Student: The target is a bacterial DUF3024 domain-containing protein, or one domain of it: MRMLNVLKAFQSIVKTYTVELFERETNCKRLKATITFIDGSKLFIKDYNFSSERKYSYHWADRYGKLIIRWDNAPHWHQLTTFPHHKHIGSSERVEPSLEIDLNSVLMFIKRQISD

The starting design is a minibinder of 93 residues: DNEYFFDLLILLDLIEEKLTENNVRFKVEPAKRKNYLKVTIYYKGESEQKYLYIKDGYVYFGNFTFPVKALDVFEEILDKVIEKLKERAKKKQ

Modelled complex:
């Protein structure tokens, strides 16, 4: 999904967007970016697409830098029904299955939490 | 502070689309100067680096300046940059 389309859909909760890396190499595409939300929380985005696989990390932290939720697909949690997709809630040790597996679904989740 | 936020996203999408369809690699990253992006474009061992920023309704891309809404002008500029880069690569073969 193109970043333009995603950020348009969630513009009501976005304060700033910063690009740290956006590149296309021969066999991969990499995006590293940060969204600051209207409540001061931040989402650190790493979305790496290789020819045969995708690796991502979406790290949501409050305005003080404390972890709220980190979504990633590192293949460590074989027991989870959503393997390799999972989320860490509050700490690295607290791992749950995740239905949020891309930036759009992560932002939908965050919007629900920010929007009262 | 984010007045041209969506305009910037449109420009980045155009860079990706145009360069990908021409098999041209690229990297976009923060420049040393605040609010500037550094765009590096690669083709067969040749490269071109241009700063990108938007100010007062105008896009500054290397030595080119054009109105932020003039997307057709930006596409033409990208075509010129790609063609120049391909010519340099061909010369060195």

How does it sit on the target?

Tutor: The structures and outcomes here are all computed predictions, not measurements. The binder's first helix lays F5, F6, L9 and I10 over a patch that includes target L4, L7 and Y17, while its D13 and E16 form salt bridges with target R2 and K29. Its first strand pairs with a target strand, with backbone hydrogen bonds from binder F26 and V28 to target R24 and F22.

Student: With that as the baseline, what does F26W/P30L do?

Tutor: It ranks far worse. Binder F26 rests against target F22, E23 and R24, and P30 against target V19 and E20, but the mutant cannot be placed reliably. Tryptophan may be too bulky, or losing proline may alter the strand.

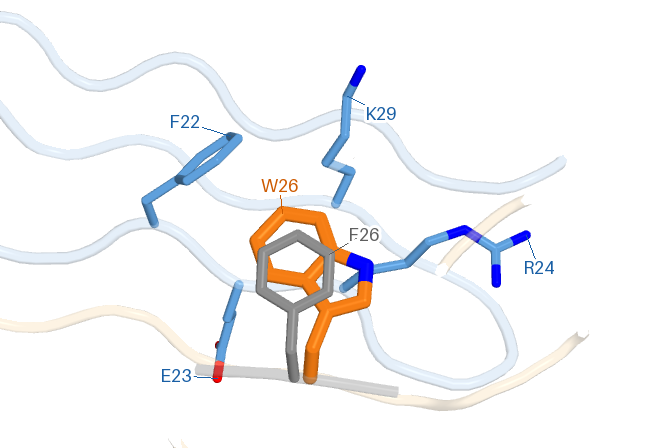
F26W overlaid on the baseline pose, with the old side chain gray, the new one orange, and target F22, E23, R24 and K29 blue. Here and below, any dashes link polar atoms that lie close in one sampled model; the discussion ignores those that don't recur across predictions.

Student: What about R25N?

Tutor: It is predicted to bind more tightly and becomes the baseline. Arginine's salt bridge to target E25 goes, but asparagine still touches that residue and hydrogen-bonds to target R24. A short, neutral polar group may suit a spot beside the target's arginine better than another positive charge.

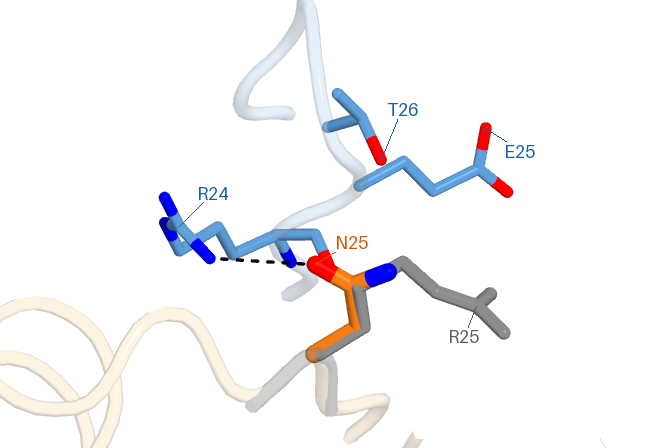
R25N with target R24, E25 and T26.

Student: And E16V/N25Y?

Tutor: That is predicted to be strongly deleterious, leaving no trustworthy binding mode. Valine cannot keep the salt bridge to target K29, and tyrosine replaces the asparagine bonded to target R24. Either change could be responsible.

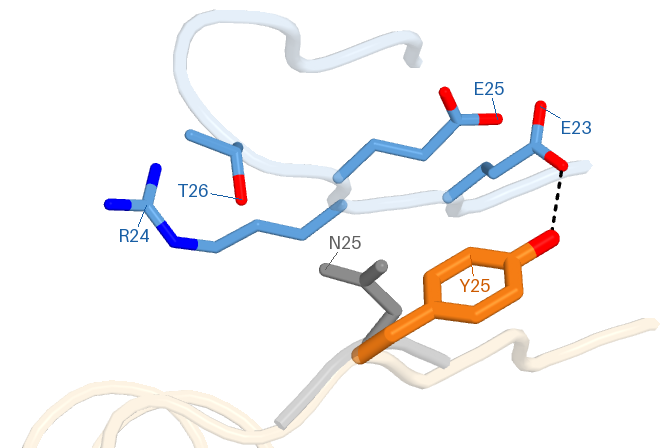
N25Y with target E23, R24, E25 and T26.

Student: How does N23G fare?

Tutor: It is predicted to be neutral, so the baseline stays. Binder N23, in a loop, only grazes target R24, and glycine makes no lasting contact. A backbone hydrogen bond from binder V24 to target R24 also disappears, apparently at little cost.

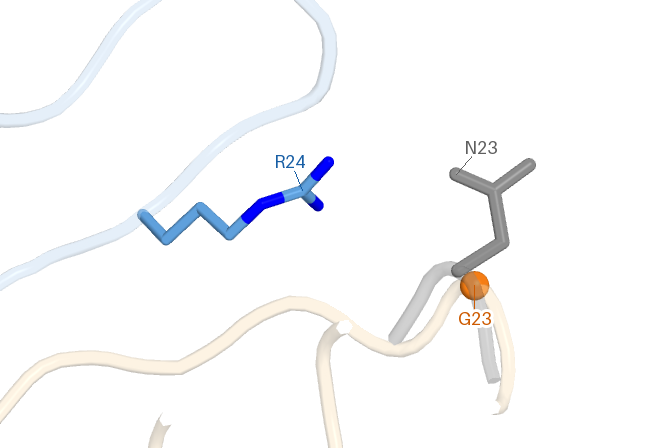
N23G beside target R24.

Student: What happens with N25S/V28I?

Tutor: It ranks about the same and is not kept. Serine touches target E25 but loses the hydrogen bond to target R24, as does binder V24. Isoleucine holds target F22 just as valine does. A new salt bridge from binder E16 to target R24 may offset the losses.

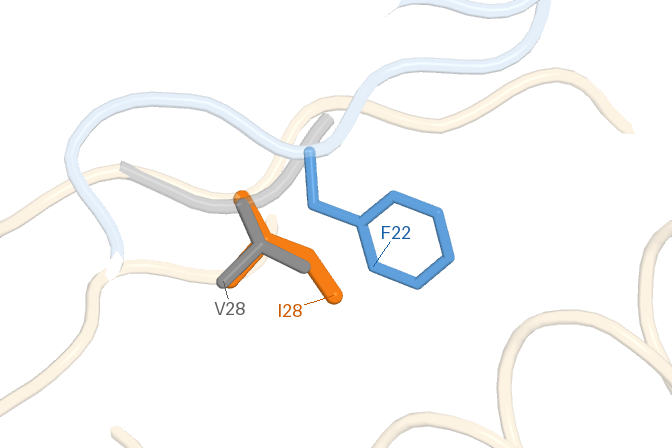
V28I beside target F22.

Student: And L9Y/N25L?

Tutor: It is predicted to bind more weakly. In the helix, L9 nestles among target M3, L4, L7 and Y17; tyrosine bonds to the backbone of Y17 but leaves M3 and L4. Leucine at binder position 25 reaches target T26, yet both it and binder V24 lack the earlier hydrogen bonds to target R24. Either site could carry the cost.

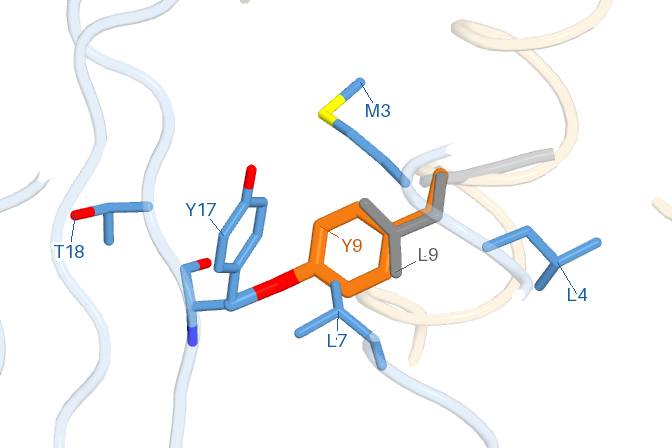
L9Y with target M3, L4, L7, Y17 and T18.

Student: What does L19N/T20S do?

Tutor: It ranks much lower, with no dependable placement. In the baseline, binder T20 hydrogen-bonds to target R24, which L19 merely brushes. Both mutations remove nonpolar surface and might unsettle the helix, though that is an inference.

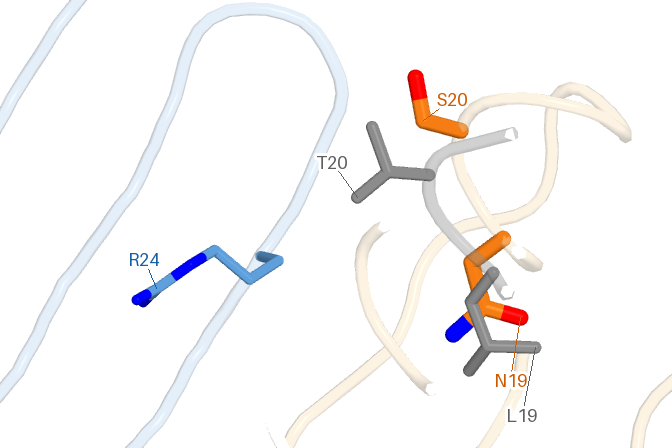
L19N/T20S near target R24.

Student: How about F26Q?

Tutor: It is predicted to destabilize the complex severely, and no convincing arrangement emerges. Glutamine could in principle keep the backbone bond to target R24, so the likely loss is the aromatic ring lying against target F22, E23 and R24.

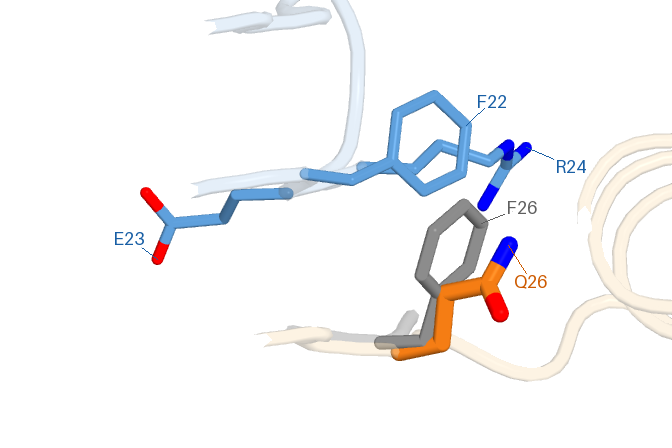
F26Q with target F22, E23 and R24.

Student: And F5I/E16D?

Tutor: This design ranks higher and is the new baseline. Binder I5 keeps target Y17, exchanging L7 and V14 for T16. The shorter D16 retains target F22 and the K29 salt bridge, and adds a hydrogen bond to the target's M1 backbone. Binder D13 and T20 gain hydrogen bonds to the target's M3 backbone and K29, while F6 and L9 lose target K8 and L4. The helix may settle differently, but neither mutation can be credited alone.

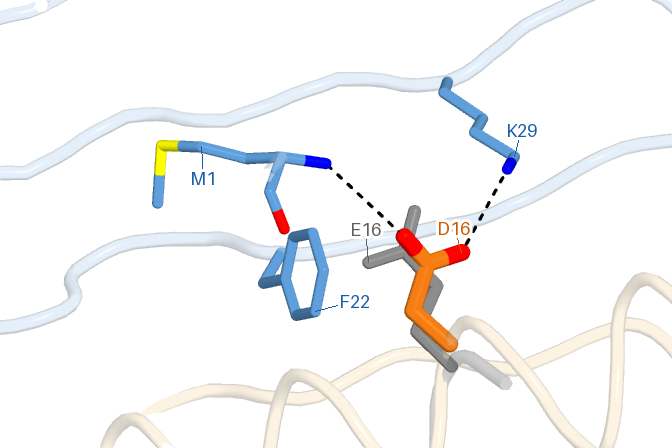
E16D with target M1, F22 and K29.

Student: What comes of L9Y/E29Q?

Tutor: It is predicted to be deleterious. Tyrosine gains target L4 and L7 but gives up M3, and binder D13 loses its bond to that residue. Binder position 29 only skims target E20 either way, so I suspect the bulky tyrosine.

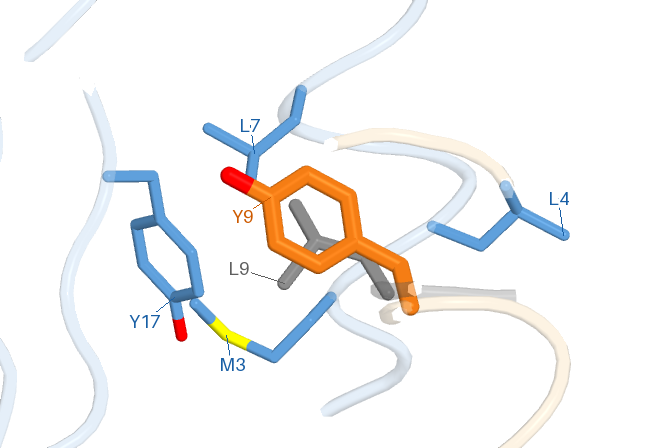
L9Y with target M3, L4, L7 and Y17.

Student: And L12V/D16L?

Tutor: It is predicted to bind far more weakly. Both helix positions still touch target F22, but leucine cannot form the salt bridge to target K29 or the hydrogen bond to target M1. Binder D13 and T20 lose their hydrogen bonds too. A new salt bridge from binder K27 to target E23 seems a poor replacement for that polar network.

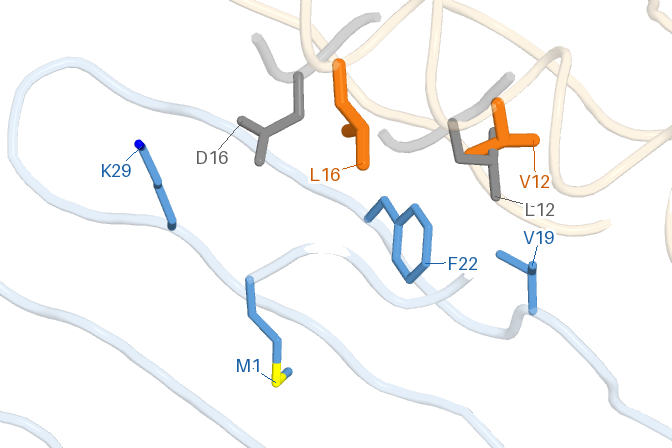
L12V/D16L with target M1, V19, F22 and K29.

Student: What about L9I?

Tutor: Its rank is essentially unchanged, and leucine stays. Isoleucine keeps target M3 and Y17 and adds L4 and L7. This nonpolar patch appears to accept either aliphatic shape, and extra contacts need not bring a gain.

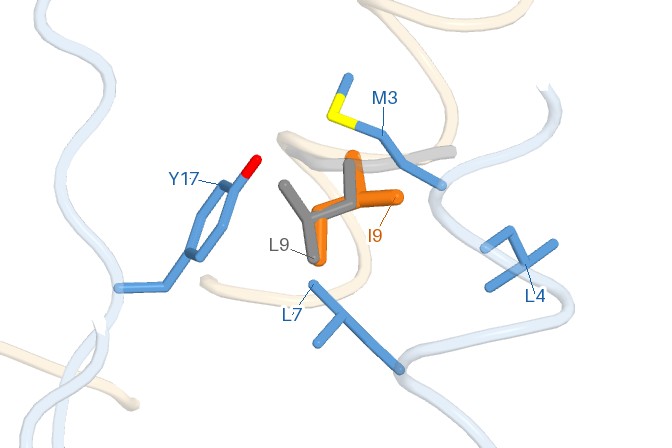
L9I among target M3, L4, L7 and Y17.

Student: How does F26I/E29D compare?

Tutor: It ranks worse. Isoleucine preserves the backbone bond to target R24 and contact with F22, but no longer reaches target E23; binder position 29 remains peripheral. Helix contacts shift as well, with target L4 and K8 regained but bonds and packing to M3 reduced. Isoleucine probably replaces the ring only in part.

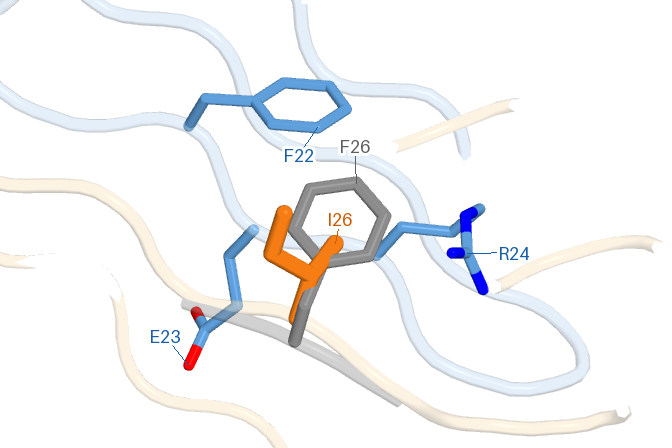
F26I with target F22, E23 and R24.

Student: And L12Q/L19E?

Tutor: It ranks far lower, and its position on the target is uncertain. Binder L12 normally leans on target F22, whereas L19 has no stable partner on the target. Polar replacements may cost both that nonpolar contact and packing within the binder.

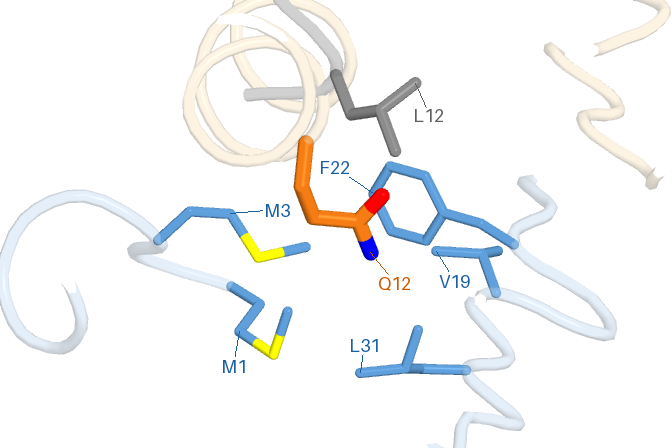
L12Q overlaid on the baseline pose, with target M1, M3, V19, F22 and L31.

Student: What does F6M/V28I do?

Tutor: It is predicted to stabilize the complex, and both mutations enter the baseline. Methionine keeps target L7 and trades Q11 for K8, while I28 preserves the contacts with target F22. Binder L9 regains target L4, though D13 lets go of target M3. Flexible methionine may fit the patch better, since V28I also appears in a neutral design, but neither mutation is seen alone.

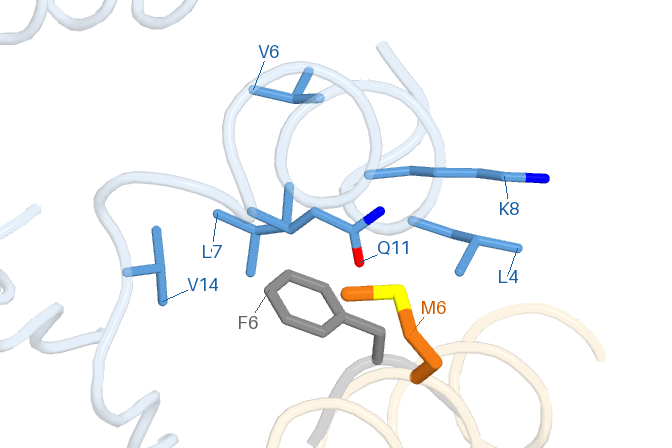
F6M with target L4, V6, L7, K8, Q11 and V14.

Student: And L9E/I28V?

Tutor: Weaker binding is predicted. Glutamate hydrogen-bonds to the backbone of target N5, V6 and L7 but abandons M3 and Y17, and binder I10 loses target L4. Valine keeps the same contacts with target F22. Placing a charge in a nonpolar patch plausibly costs more than the new bonds repay.

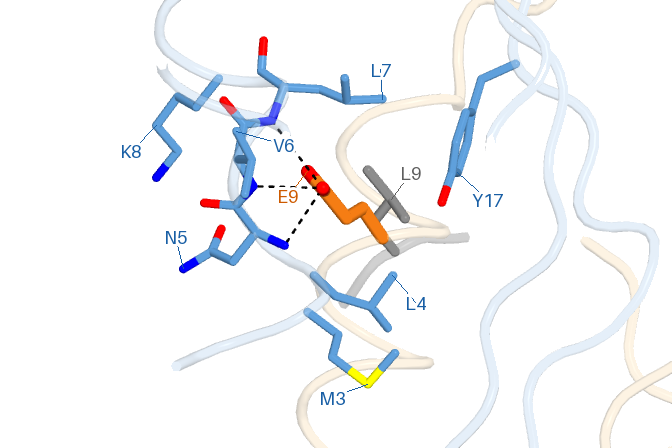
L9E with target M3, L4, N5, V6, L7, K8 and Y17.

Student: What about L19E/T20E?

Tutor: It is predicted to be highly deleterious, with no credible docked structure. Binder T20 lies against target R24 and hydrogen-bonds to target K29, while L19 has only a glancing contact. Glutamates might seem suited to those positive neighbours, so the contacts do not readily explain this result.

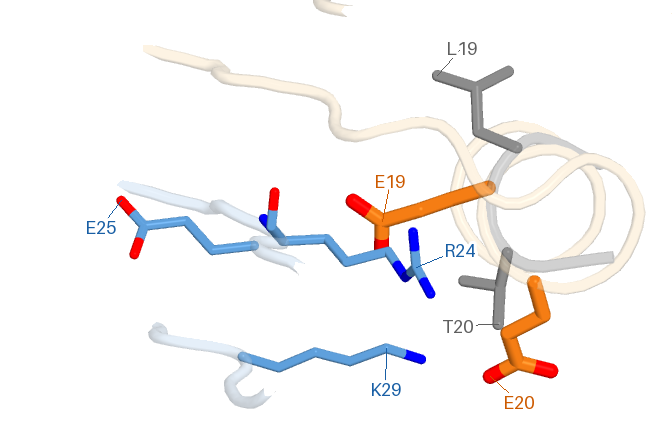
L19E/T20E overlaid on the baseline pose, with target R24, E25 and K29.

Student: Which design is best overall?

Tutor: The one carrying F5I/F6M/E16D/R25N/V28I, which ranks far better than the start and has a confidently predicted interface: DNEYIMDLLILLDLIDEKLTENNVNFKIEPAKRKNYLKVTIYYKGESEQKYLYIKDGYVYFGNFTFPVKALDVFEEILDKVIEKLKERAKKKQ

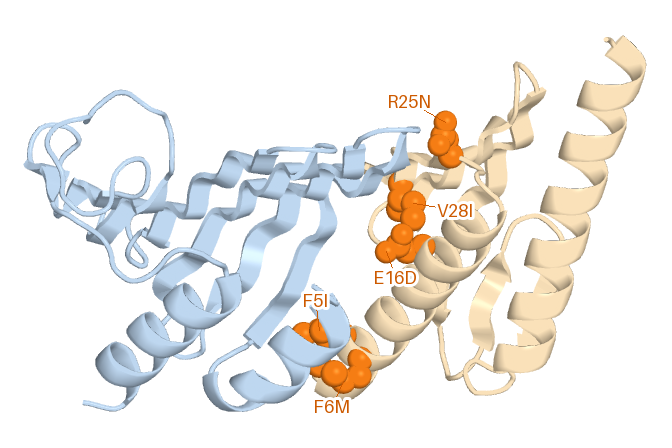
The final complex, with the target pale blue, the binder pale orange, and side chains that differ from the start as orange spheres.

Student: So what does this target want from a binder?

Tutor: The predictions favor a helix covering its nonpolar patch and a strand pairing with its backbone. On the helix, they favor nonaromatic, hydrophobic I5, M6, L9 and I10 against target M3, L4, L7 and Y17, with isoleucine tolerated at position 9. Binder L12 covers target F22, while a short acid at 16 and threonine at 20 engage target K29. On the strand, they favor N25 bonding to target R24, phenylalanine at 26, and a branched aliphatic residue at 28 against target F22.

The clearest thing to avoid is glutamine at binder position 26. Designs also rank lower with tryptophan or isoleucine there, tyrosine or glutamate at 9, nonpolar residues at 16, bulky hydrophobic ones at 25, or polar ones at 12 and 19, although each of those warnings comes from paired mutations.